Substitution variants of an antibody Fv against CheW

Target, the chemotaxis protein CheW from Myxococcota (residues unprefixed): MNATNVLDNAFAPSGNESGLYLSFSLADAEYAVDILRVREIRGICAITPIPQSAPHVRGVMNLRGAVVPVIDLRAALNVEQAEYGKFTVIIVLSVHGRTVGFVVDSVSDVLSLDGSAIERSPDLGGRVDASLVEGIARTQDRFVVLIDIDRVTVGDLPNGEAA

Starting Fv (heavy chain H:, light chain L:, each numbered sequentially): VH: EVQLVQSGAEVKKPGESLKISCKGSGYRFLHTTIGWVRQMPGKGLEWMGMIYNVDSDHYYSEKFKVQVTISADKSISTAYLQWSSLKASDTAMYYCARAHILTPTQYSYWGQGTLVTVSS VL: DIVMTQTPLSLSVTPGQPASISCRSSQSVTDGEDDTVLHWYLQKPGQSPQLLIYEASNRASGVPDRFSGSGSGTDFTLKISRVEAEDVGVYYCMQSLQFPFTFGQGTKVEIK

The two are predicted to dock like this:
């Protein structure tokens, strides 16, 4: 994964107002989140299911001794769900002060997006649950759907450190 | 060029407070974590804890949890290690080390160290 | 806490000869199928530690190819194919699978 190299390359002082976003793929479409919410990226690991949890909740994982809920972002966004592949990763994020893992199909790049390039109320045609969408941006002839991760429901799953 | 510059050597007496610093340059501070590592004279390395600079969330080794405070001031790209009451057993070299938030446990760059001497 | 045990604790090597350092963890430090969270650091005399090998087998930037790492689960090895004078120092393995992160005791490498 080359995300560390992109972060190093993005170091150059620019003075611009652009935000940095971590881009990733779900069902052949590109999405992104504010990179300042990202705590780490890790490979897929053992996920312990929790009975009677919401459909988008896969269960919990052990992250350095902490019990961390794992969300299948494809299910949360109501997009097509494929089986895990070799590029499947978990993006570990801070959501409402909780550490949460998001399963995505692959991680792509770190994008610098100008706030003026973001359409805040896009018409998505019903293909994606728009309630979770912060906006849509165009970069290099493709569209990137920006996710407002604070709108992803994590429910009443365990949140805290395992002893 | 990525650099971590630590504050200078300290000579202190038991019971005194101390705050040592680790100032980063040449990279975006918020995209990194800072770990603190102790090396007692003639001994090996001990991990003390770390901080995520983006939101100041932090973790301590249980051995150090009530002994020190780890903090950061993102406005000046600086992480801190602080004692409220030093003991002679705190005499050691203290290193800060940096990792990227996407690989937050790979300490790829280290400060020069701060020697802390606590004696009466 | 995961205990990291290095052997030998001291190694005296004739220049140009190989060296091998073992690191054993008290429980697996492999996370998932391929994510080993085991790193090697070198502290040369009078210097700060420097990252040598990350994730068991990957050389950090600028590290000569005479250094190699291997292993999985609980048993890891650092090898130097031909020891040079600049390789003198103390070698540490570190696990970062679980808090607290823990180092091995260190292996001092000297030229005989």
């Amino acid at each position: 994964m080359n995300a560390t190299n992109v972060l190093d390359n993005a170091f150059a002082p620019s003075g611009n107002e652009s935000g940095l976003y971590l881009s990733f793929s779900l069902a052949d479409a590109e999405y992104a989140v504010d990179i300042l919410r990202v705590r780490e990226i890790r490979g897929i690991c053992a996920i312990t299911p929790i009975p009677q949890s919401a459909p988008h909740v896969r269960g919990v994982m052990n992250l350095r001794g902490a019990v961390v809920p794992v969300i299948d972002l494809r299910a949360a966004l109501n997009v097509e769900q494929a089986e895990y592949g070799k590029f499947t990763v978990i993006i570990v994020l801070s959501v409402h002060g909780r550490t949460v893992g998001f399963v995505v199909d692959s991680v792509s790049d770190v994008l610098s997006l100008d706030g003026s390039a973001i359409e805040r109320s896009p018409d998505l045609g019903g293909r994606v649950d728009a309630s979770l969408v912060e906006g849509i941006a165009r970069t290099q002839d493709r569209f990137v759907v920006l996710i407002d991760i604070d709108r992803v429901t994590v429910g009443d799953l365990p949140n805290g450190e395992a002893a | 060029e990525v650099q971590l510059v630590q504050s200078g050597a300290e000579v202190k007496k038991p019971g005194e407070s101390l705050k040592i610093s680790c100032k980063g340059s040449g990279y975006r501070f918020l995209h990194t974590t800072i770990g603190w590592v102790r090396q007692m004279p003639g001994k090996g390395l001990e991990w003390m804890g770390m901080i995520y600079n983006v939101d100041s969330d932090h973790y301590y080794s249980e051995k150090f949890k009530v002994q020190v405070t780890i903090s950061a001031d993102k406005s000046i790209s600086t992480a801190y290690l602080q004692w409220s009451s030093l003991k002679a057993s705190d005499t050691a070299m203290y290193y800060c080390a940096r990792a990227h938030i996407l690989t937050p446990t790979q300490y790829s760059y280290w400060g020069q160290g701060t020697l802390v001497t606590v004696s009466s | 806490d995961i205990v990291m045990t290095q052997t030998p604790l001291s190694l005296s090597v004739t220049p140009g000869q190989p060296a091998s350092i073992s690191c054993r963890s008290s429980q697996s430090v492999t996370d998932g199928e391929d994510d080993t969270v085991l790193h090697w650091y070198l502290q040369k005399p009078g210097q700060s530690p420097q990252l040598l090998i990350y994730e068991a087998s990957n050389r950090a930037s600028g590290v000569p190819d005479r250094f190699s790492g291997s292993g999985s689960g609980t048993d890891f090895t650092l090898k130097i194919s031909r020891v040079e004078a600049e390789d003198v120092g103390v070698y540490y393995c570190m696990q970062s699978l679980q808090f607290p992160f823990t180092f091995g005791q260190g292996t001092k490498v000297e030229i005989k």

All structures and binding outcomes here are computed predictions, not measurements.

1. H:S108D and L:D34T replace residues in CDR-H3 and CDR-L1 that have no consistent contact with the target. Annotation against the starting design: predicted to be a far better binder. This variant becomes the reference. H:D108 still makes no stable contact, and L:T34 only grazes G43. The contacts do not explain so large a gain, and neither substitution can be credited alone.

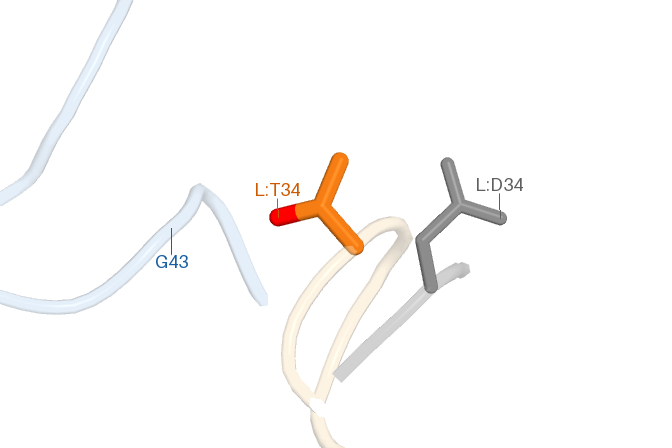
L:D34T beside G43, with the old side chain in gray, the new one in orange and the target in blue. Each close-up shows one of several predicted models, with close polar atoms joined by dashes; the discussion ignores those that don't recur across predictions.

2. H:Y27F changes a CDR-H1 residue that brushes F11, and H:I101D a CDR-H3 residue lightly touching L7, I35, L36, V38, R39 and E40. If both are introduced, the predicted verdict for binding is impairment, so the reference stands. H:F27 grazes P13, while H:D101 has only slight contact with D8. A carboxylate plausibly suits this largely nonpolar patch, with acidic residues nearby, less well than isoleucine, though its effect is not isolated.

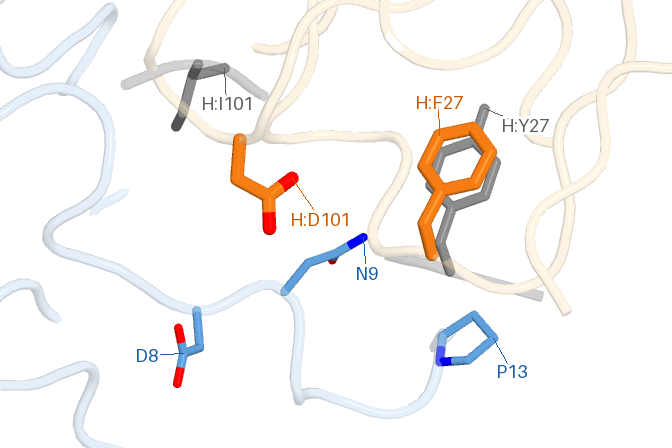
H:I101D and H:Y27F with D8, N9 and P13, the old binder overlaid on the new pose.

3. H:T103I replaces a CDR-H3 threonine that just reaches T4. If we introduce it, we expect tighter binding, and the substitution joins the reference. H:I103 rests against T4, and H:I101 gains a main-chain hydrogen bond with the backbone of E40. The larger, nonpolar side chain probably fits better against T4 and helps seat the loop along the target strand.

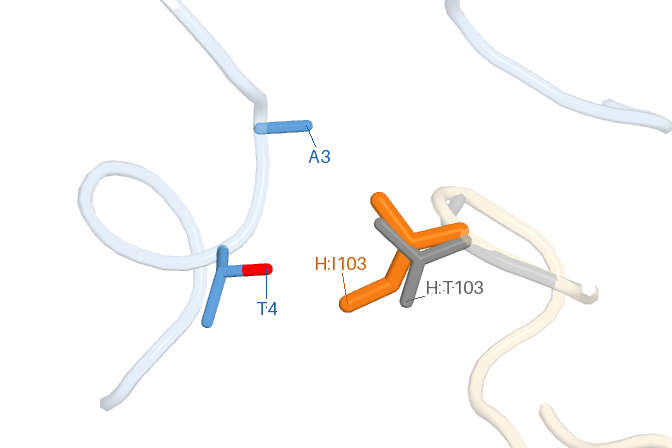
H:T103I next to A3 and T4.

4. H:L30A shortens a CDR-H1 leucine at the edge of L36, and H:H100Q replaces a CDR-H3 histidine lying against F11. Relative to the reference, this variant is predicted to bind worse and is dropped. Both new residues keep those contacts, but the backbone bond between H:I101 and E40 disappears. Either substitution may disturb how CDR-H3 sits.

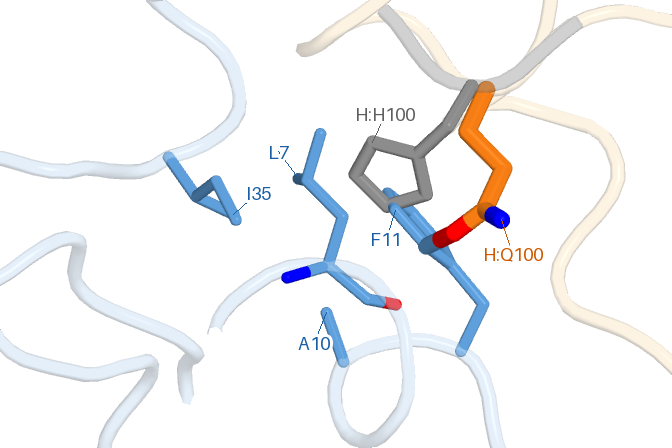
H:H100Q among L7, A10, F11 and I35.

5. H:L30H changes only the leucine that grazes L36. The entry for predicted binding reads: a regression from the reference, which is retained. H:H30 sits more closely against L36, yet the bond between H:I101 and E40 is again lost. Closer contact here is apparently not enough; leucine may instead matter for the shape of CDR-H1.

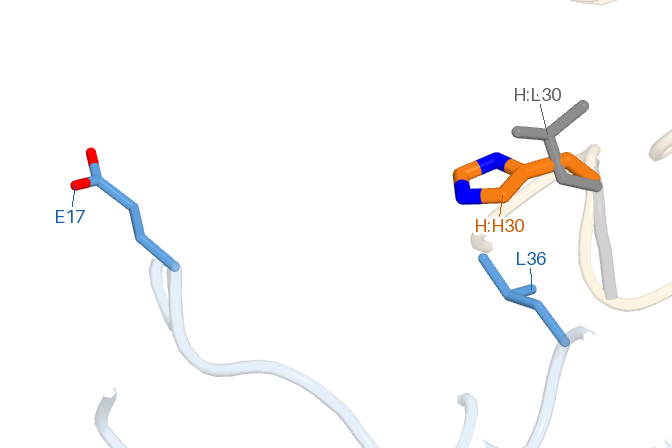
H:L30H near E17 and L36.

6. H:Y27L replaces a tyrosine whose backbone now hydrogen-bonds to S14. H:Y52G removes a CDR-H2 ring that lies against R39 and hydrogen-bonds to its backbone. Predicted affinity following these substitutions decreases sharply, and neither is kept. The variant cannot be placed reliably on the target, so its contacts are unknown. Glycine has no side chain to support R39, a plausible cause, although H:Y27L may contribute.

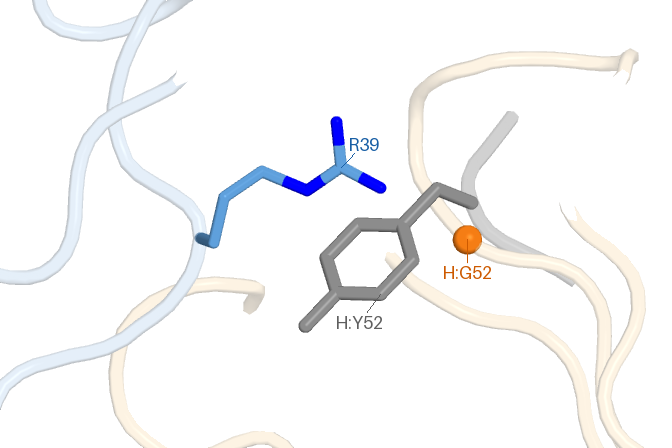
H:Y52G beside R39, with the variant superimposed on the reference pose.

7. H:D55I and H:Y59H both fall in CDR-H2, where H:D55 forms a salt bridge with R39 and H:Y59 has no regular target partner. Annotation: predicted to be a far worse binder. The reference is unchanged. No dependable binding pose emerges. Isoleucine cannot pair with the charge of R39, which may account for the loss, but the two substitutions are not tested separately.

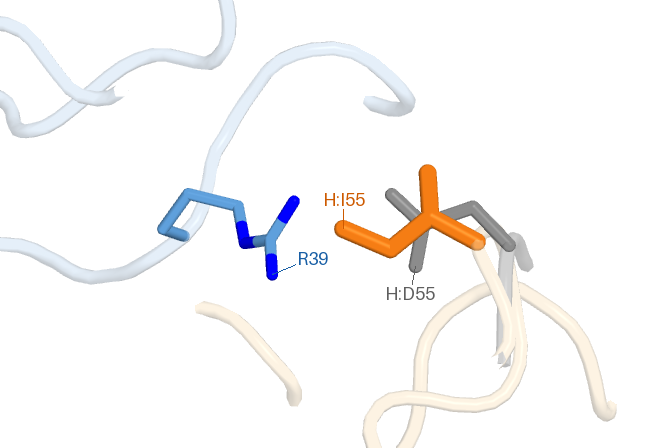
H:D55I beside R39, with the variant placed in the reference pose.

8. H:D108Y replaces an aspartate that now skims F11, and L:S96K a CDR-L3 serine that skims R64. If they are introduced, the computed verdict for binding is severe impairment, and both are discarded. H:Y108 leans on T4, the backbone of L:K96 hydrogen-bonds to R64, and H:R98 gains a salt bridge with D8, while H:I101 loses its bond to E40. A bulky ring at the base of CDR-H3, or a positive charge near R64, could outweigh the added contacts.

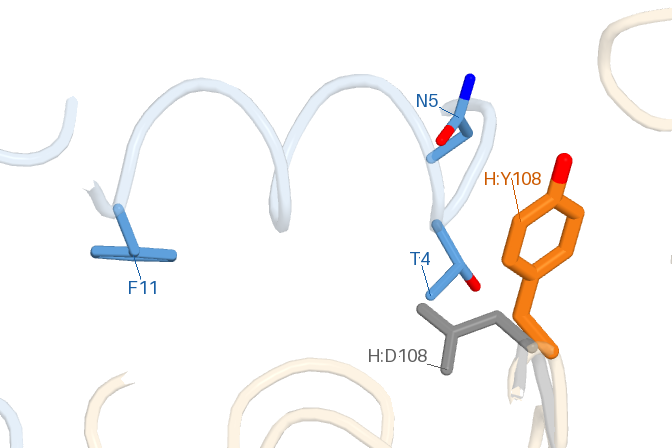
H:D108Y with T4, N5 and F11.

9. H:Y27K alters the residue whose backbone bonds to S14, and H:Y59L one without a lasting target contact. If we introduce them, we expect much looser binding, so the reference holds. H:K27 lies against E17, and H:L59 remains unengaged. H:R28 trades its packing on L20 for a hydrogen bond to the F11 backbone, and the bonds from H:Y52 to R39 and H:I101 to E40 vanish. A rearranged CDR-H1 may unsettle the neighboring loops.

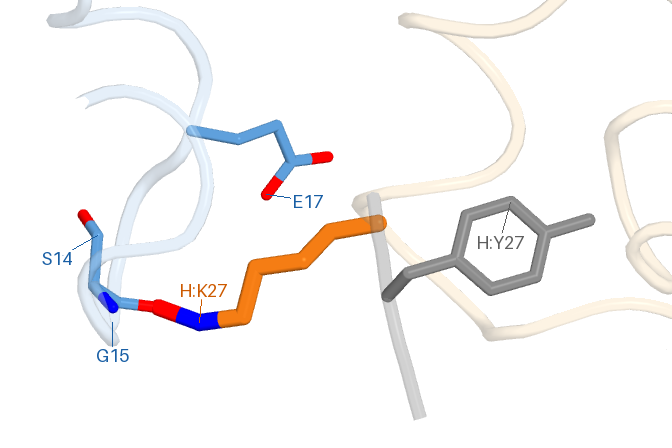
H:Y27K with S14, G15 and E17, the old binder overlaid on the new pose.

10. H:L30N and H:D108M replace residues in light contact with L36 and F11, respectively. Relative to the reference, this variant is expected to bind far worse and is set aside. H:N30 still grazes L36, and H:M108 grazes D8. H:Y52 hydrogen-bonds to E40 and R64 in place of the R39 backbone, H:H31 leaves L20, and H:I101 loses its E40 bond. The replaced residues may act mainly by positioning their loops.

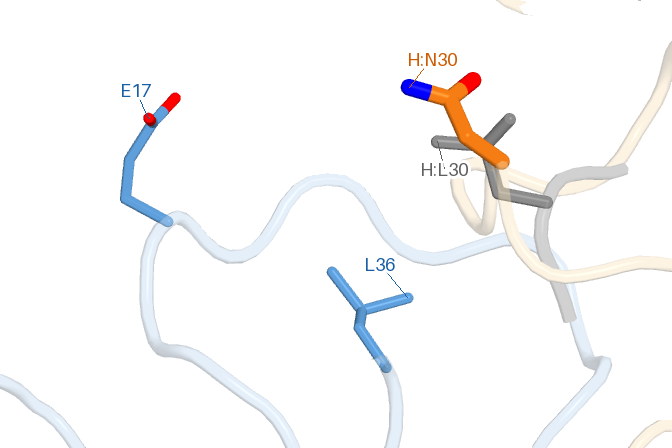
H:L30N near E17 and L36.

11. H:L30S replaces the leucine bordering L36, and H:H100P the histidine resting on F11. The entry for modelled binding reads: a regression from the reference, not carried forward. H:S30 still brushes L36, while H:P100 settles against L7. The hydrogen bonds from H:Y52 to R39 and H:I101 to E40 are lost. Proline may constrain CDR-H3 unfavorably, though losing the leucine could also be responsible.

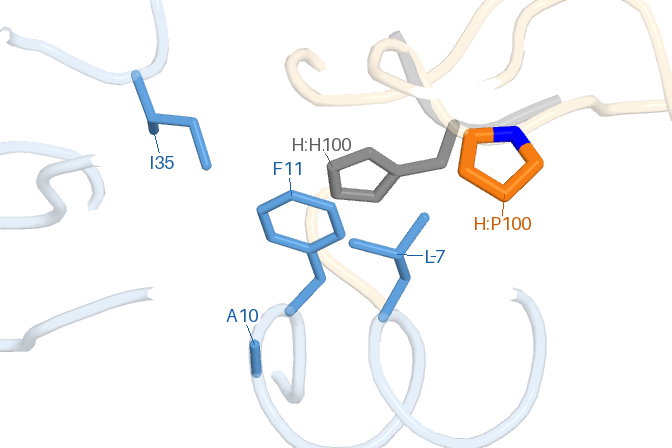
H:H100P among L7, A10, F11 and I35.

12. H:H31F changes a CDR-H1 histidine packed against L20 and L36, and H:H100E the one against F11. Computed affinity following the pair decreases, and the reference stays. H:F31 adds F11 and I35 to its partners, and H:T105 meets R64. H:E100 contacts L7 and F11 but brings its negative charge close to D8. H:R28 leaves L20, and the bonds to the R39 and E40 backbones break. Charge repulsion and those losses may outweigh the broader packing; H:H31F alone is untested.

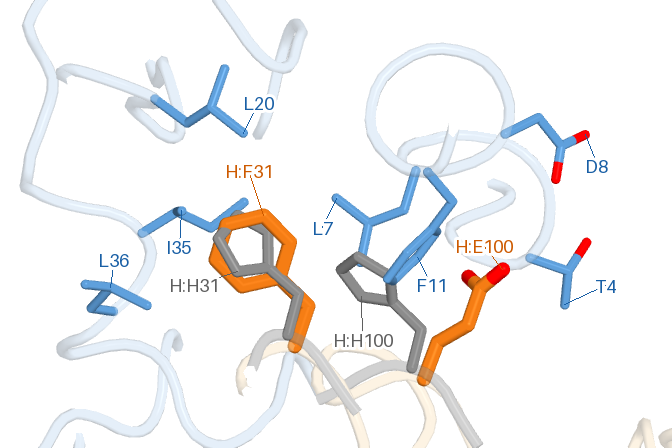
H:H31F and H:H100E with T4, L7, D8, F11, L20, I35 and L36.

13. H:I103N puts a polar amide in place of the isoleucine resting on T4. Annotation: predicted to be a worse binder. Isoleucine stays. H:N103 scarcely reaches T4, and the binder shifts: H:R28 moves from L20 to S14, H:H31 leaves L20 and L36, and H:Y52 gains hydrogen bonds to E40 and R64. With both threonine and asparagine ranking below isoleucine, nonpolar packing here likely helps hold the pose.

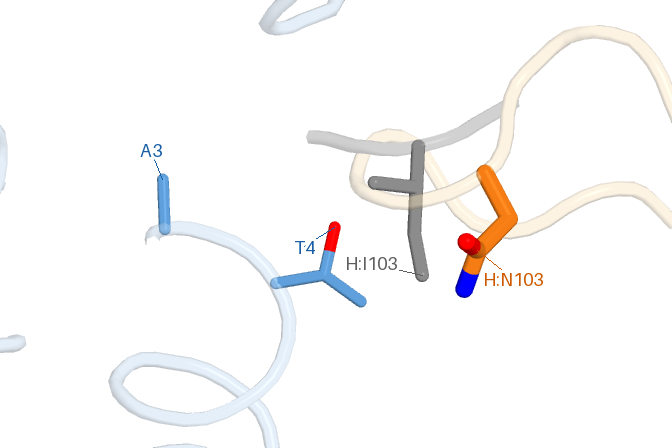
H:I103N next to A3 and T4.

14. H:Y27F removes the hydroxyl from the tyrosine whose backbone bonds to S14, and H:L30I moves the branch point of the side chain skirting L36. If both are introduced, the predicted verdict for binding is severe impairment, and neither is retained. H:F27 has no stable contact, while H:I30 still skirts L36. H:H31 comes off L36, H:H100 comes off F11, and H:Y52 switches its hydrogen bonding from R39 to E40 and R64. The local contacts hardly explain so large a loss; CDR-H1 may be sensitive to exact side-chain shape.

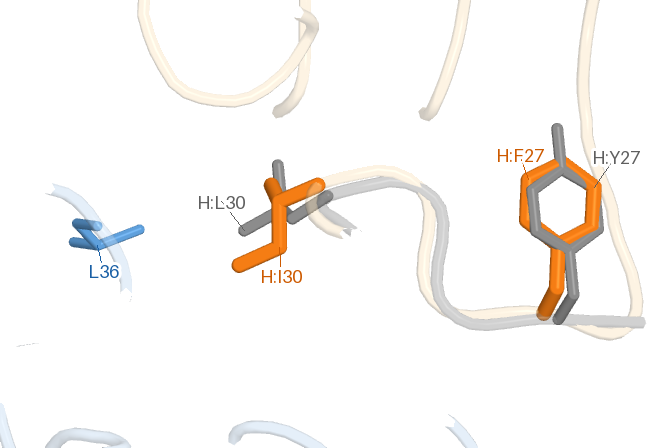
H:L30I and H:Y27F with L36, the old binder overlaid on the new pose.

15. H:Q106Y replaces a CDR-H3 glutamine that brushes T4, and L:V37F a CDR-L1 valine with no consistent target contact. If we introduce them, we expect tighter binding, and this variant becomes the reference. H:Y106 grazes L7, and L:F37 lightly touches E40, R42 and R64. The backbones of L:S96 and L:L97 now hydrogen-bond to R64, and L:Q98 packs against it, although H:L102 loses its packing on L7. One or both rings may fill space that helps CDR-L3 settle around R64.

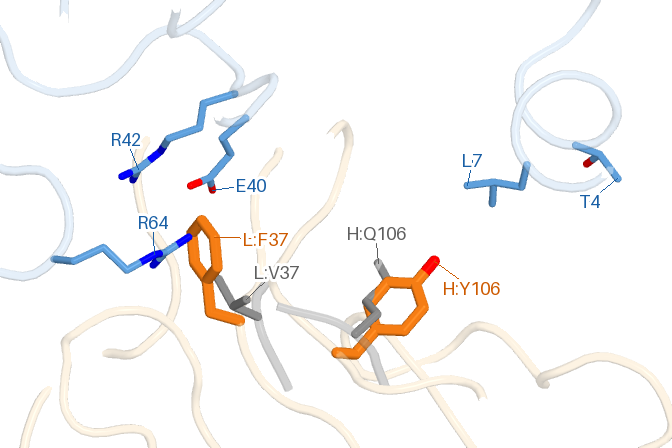
L:V37F and H:Q106Y with T4, L7, E40, R42 and R64.

16. H:L102I alters a CDR-H3 leucine that nestles among I35, V38 and I41 and shares a backbone hydrogen bond with I41. Relative to the reference, the variant is predicted to bind worse, so leucine stays. H:I102 only skims A3, L7 and I41. L:L97 and L:Q98 lose their hold on R64, and L:Q98 its bond to the G65 backbone. Since both side chains are similarly hydrophobic, branching closer to the main chain probably spoils the fit.

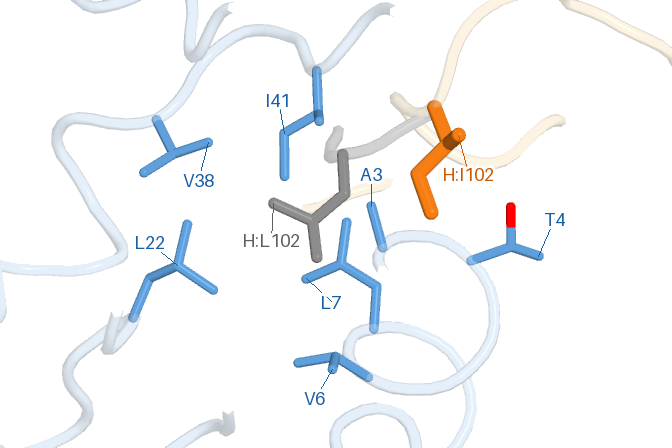
H:L102I among A3, T4, V6, L7, L22, V38 and I41.

The best design overall is variant 15, which carries H:T103I, H:Q106Y, H:S108D, L:D34T and L:V37F. It is predicted to bind far better than the start, with a confidently modelled interface.

Its sequence: VH: EVQLVQSGAEVKKPGESLKISCKGSGYRFLHTTIGWVRQMPGKGLEWMGMIYNVDSDHYYSEKFKVQVTISADKSISTAYLQWSSLKASDTAMYYCARAHILIPTYYDYWGQGTLVTVSS VL: DIVMTQTPLSLSVTPGQPASISCRSSQSVTDGETDTFLHWYLQKPGQSPQLLIYEASNRASGVPDRFSGSGSGTDFTLKISRVEAEDVGVYYCMQSLQFPFTFGQGTKVEIK

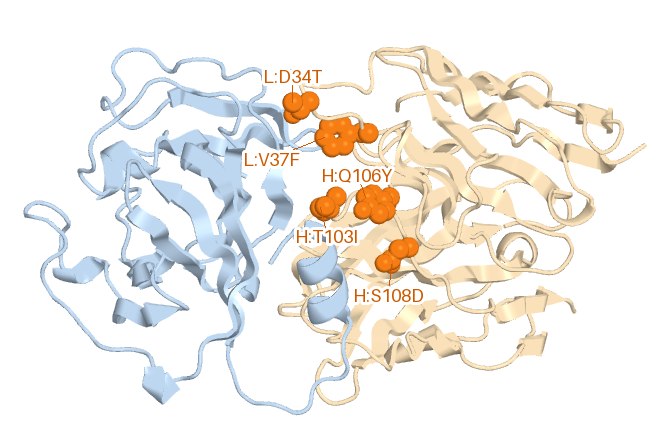
The whole final complex, with the target pale blue, the binder pale orange and side chains that differ from the start as orange spheres.

Against CheW, the predictions favor a hydrophobic CDR-H3 lying along the target strand at E40 and I41. That means leucine at H:102 against I35, V38 and I41, and isoleucine at H:103 near T4, both supported by single substitutions. Alongside them, H:I101 meets I35, H:H100 covers A10 and F11, and H:R98 also rests on F11. H:R28, H:H31 and H:V54 cover the L20 and L36 patch.

The favored design also gives the site's arginines polar and aromatic partners. R39 takes the carboxylates of H:D55 and H:D57 and the ring of H:Y52. R42 pairs with L:D31 and lies against L:D35. R64 is held by CDR-L3 backbone hydrogen bonds and packing from L:Q98 and L:F99, an arrangement completed when aromatic residues enter together at H:106 and L:37.

The predictions further favor keeping H:Y27, H:L30 and H:D108 despite their sparse contacts, although only H:L30 is tested alone. They disfavor small polar residues at H:103 and isoleucine at H:102. On the less certain evidence of paired substitutions, they also disfavor acidic residues at H:100 or H:101 near D8, lysine beside R64, and removal of the partners of R39. Added contacts are not enough to improve predicted binding in the variants that give up hydrogen bonds to the R39 or E40 backbone.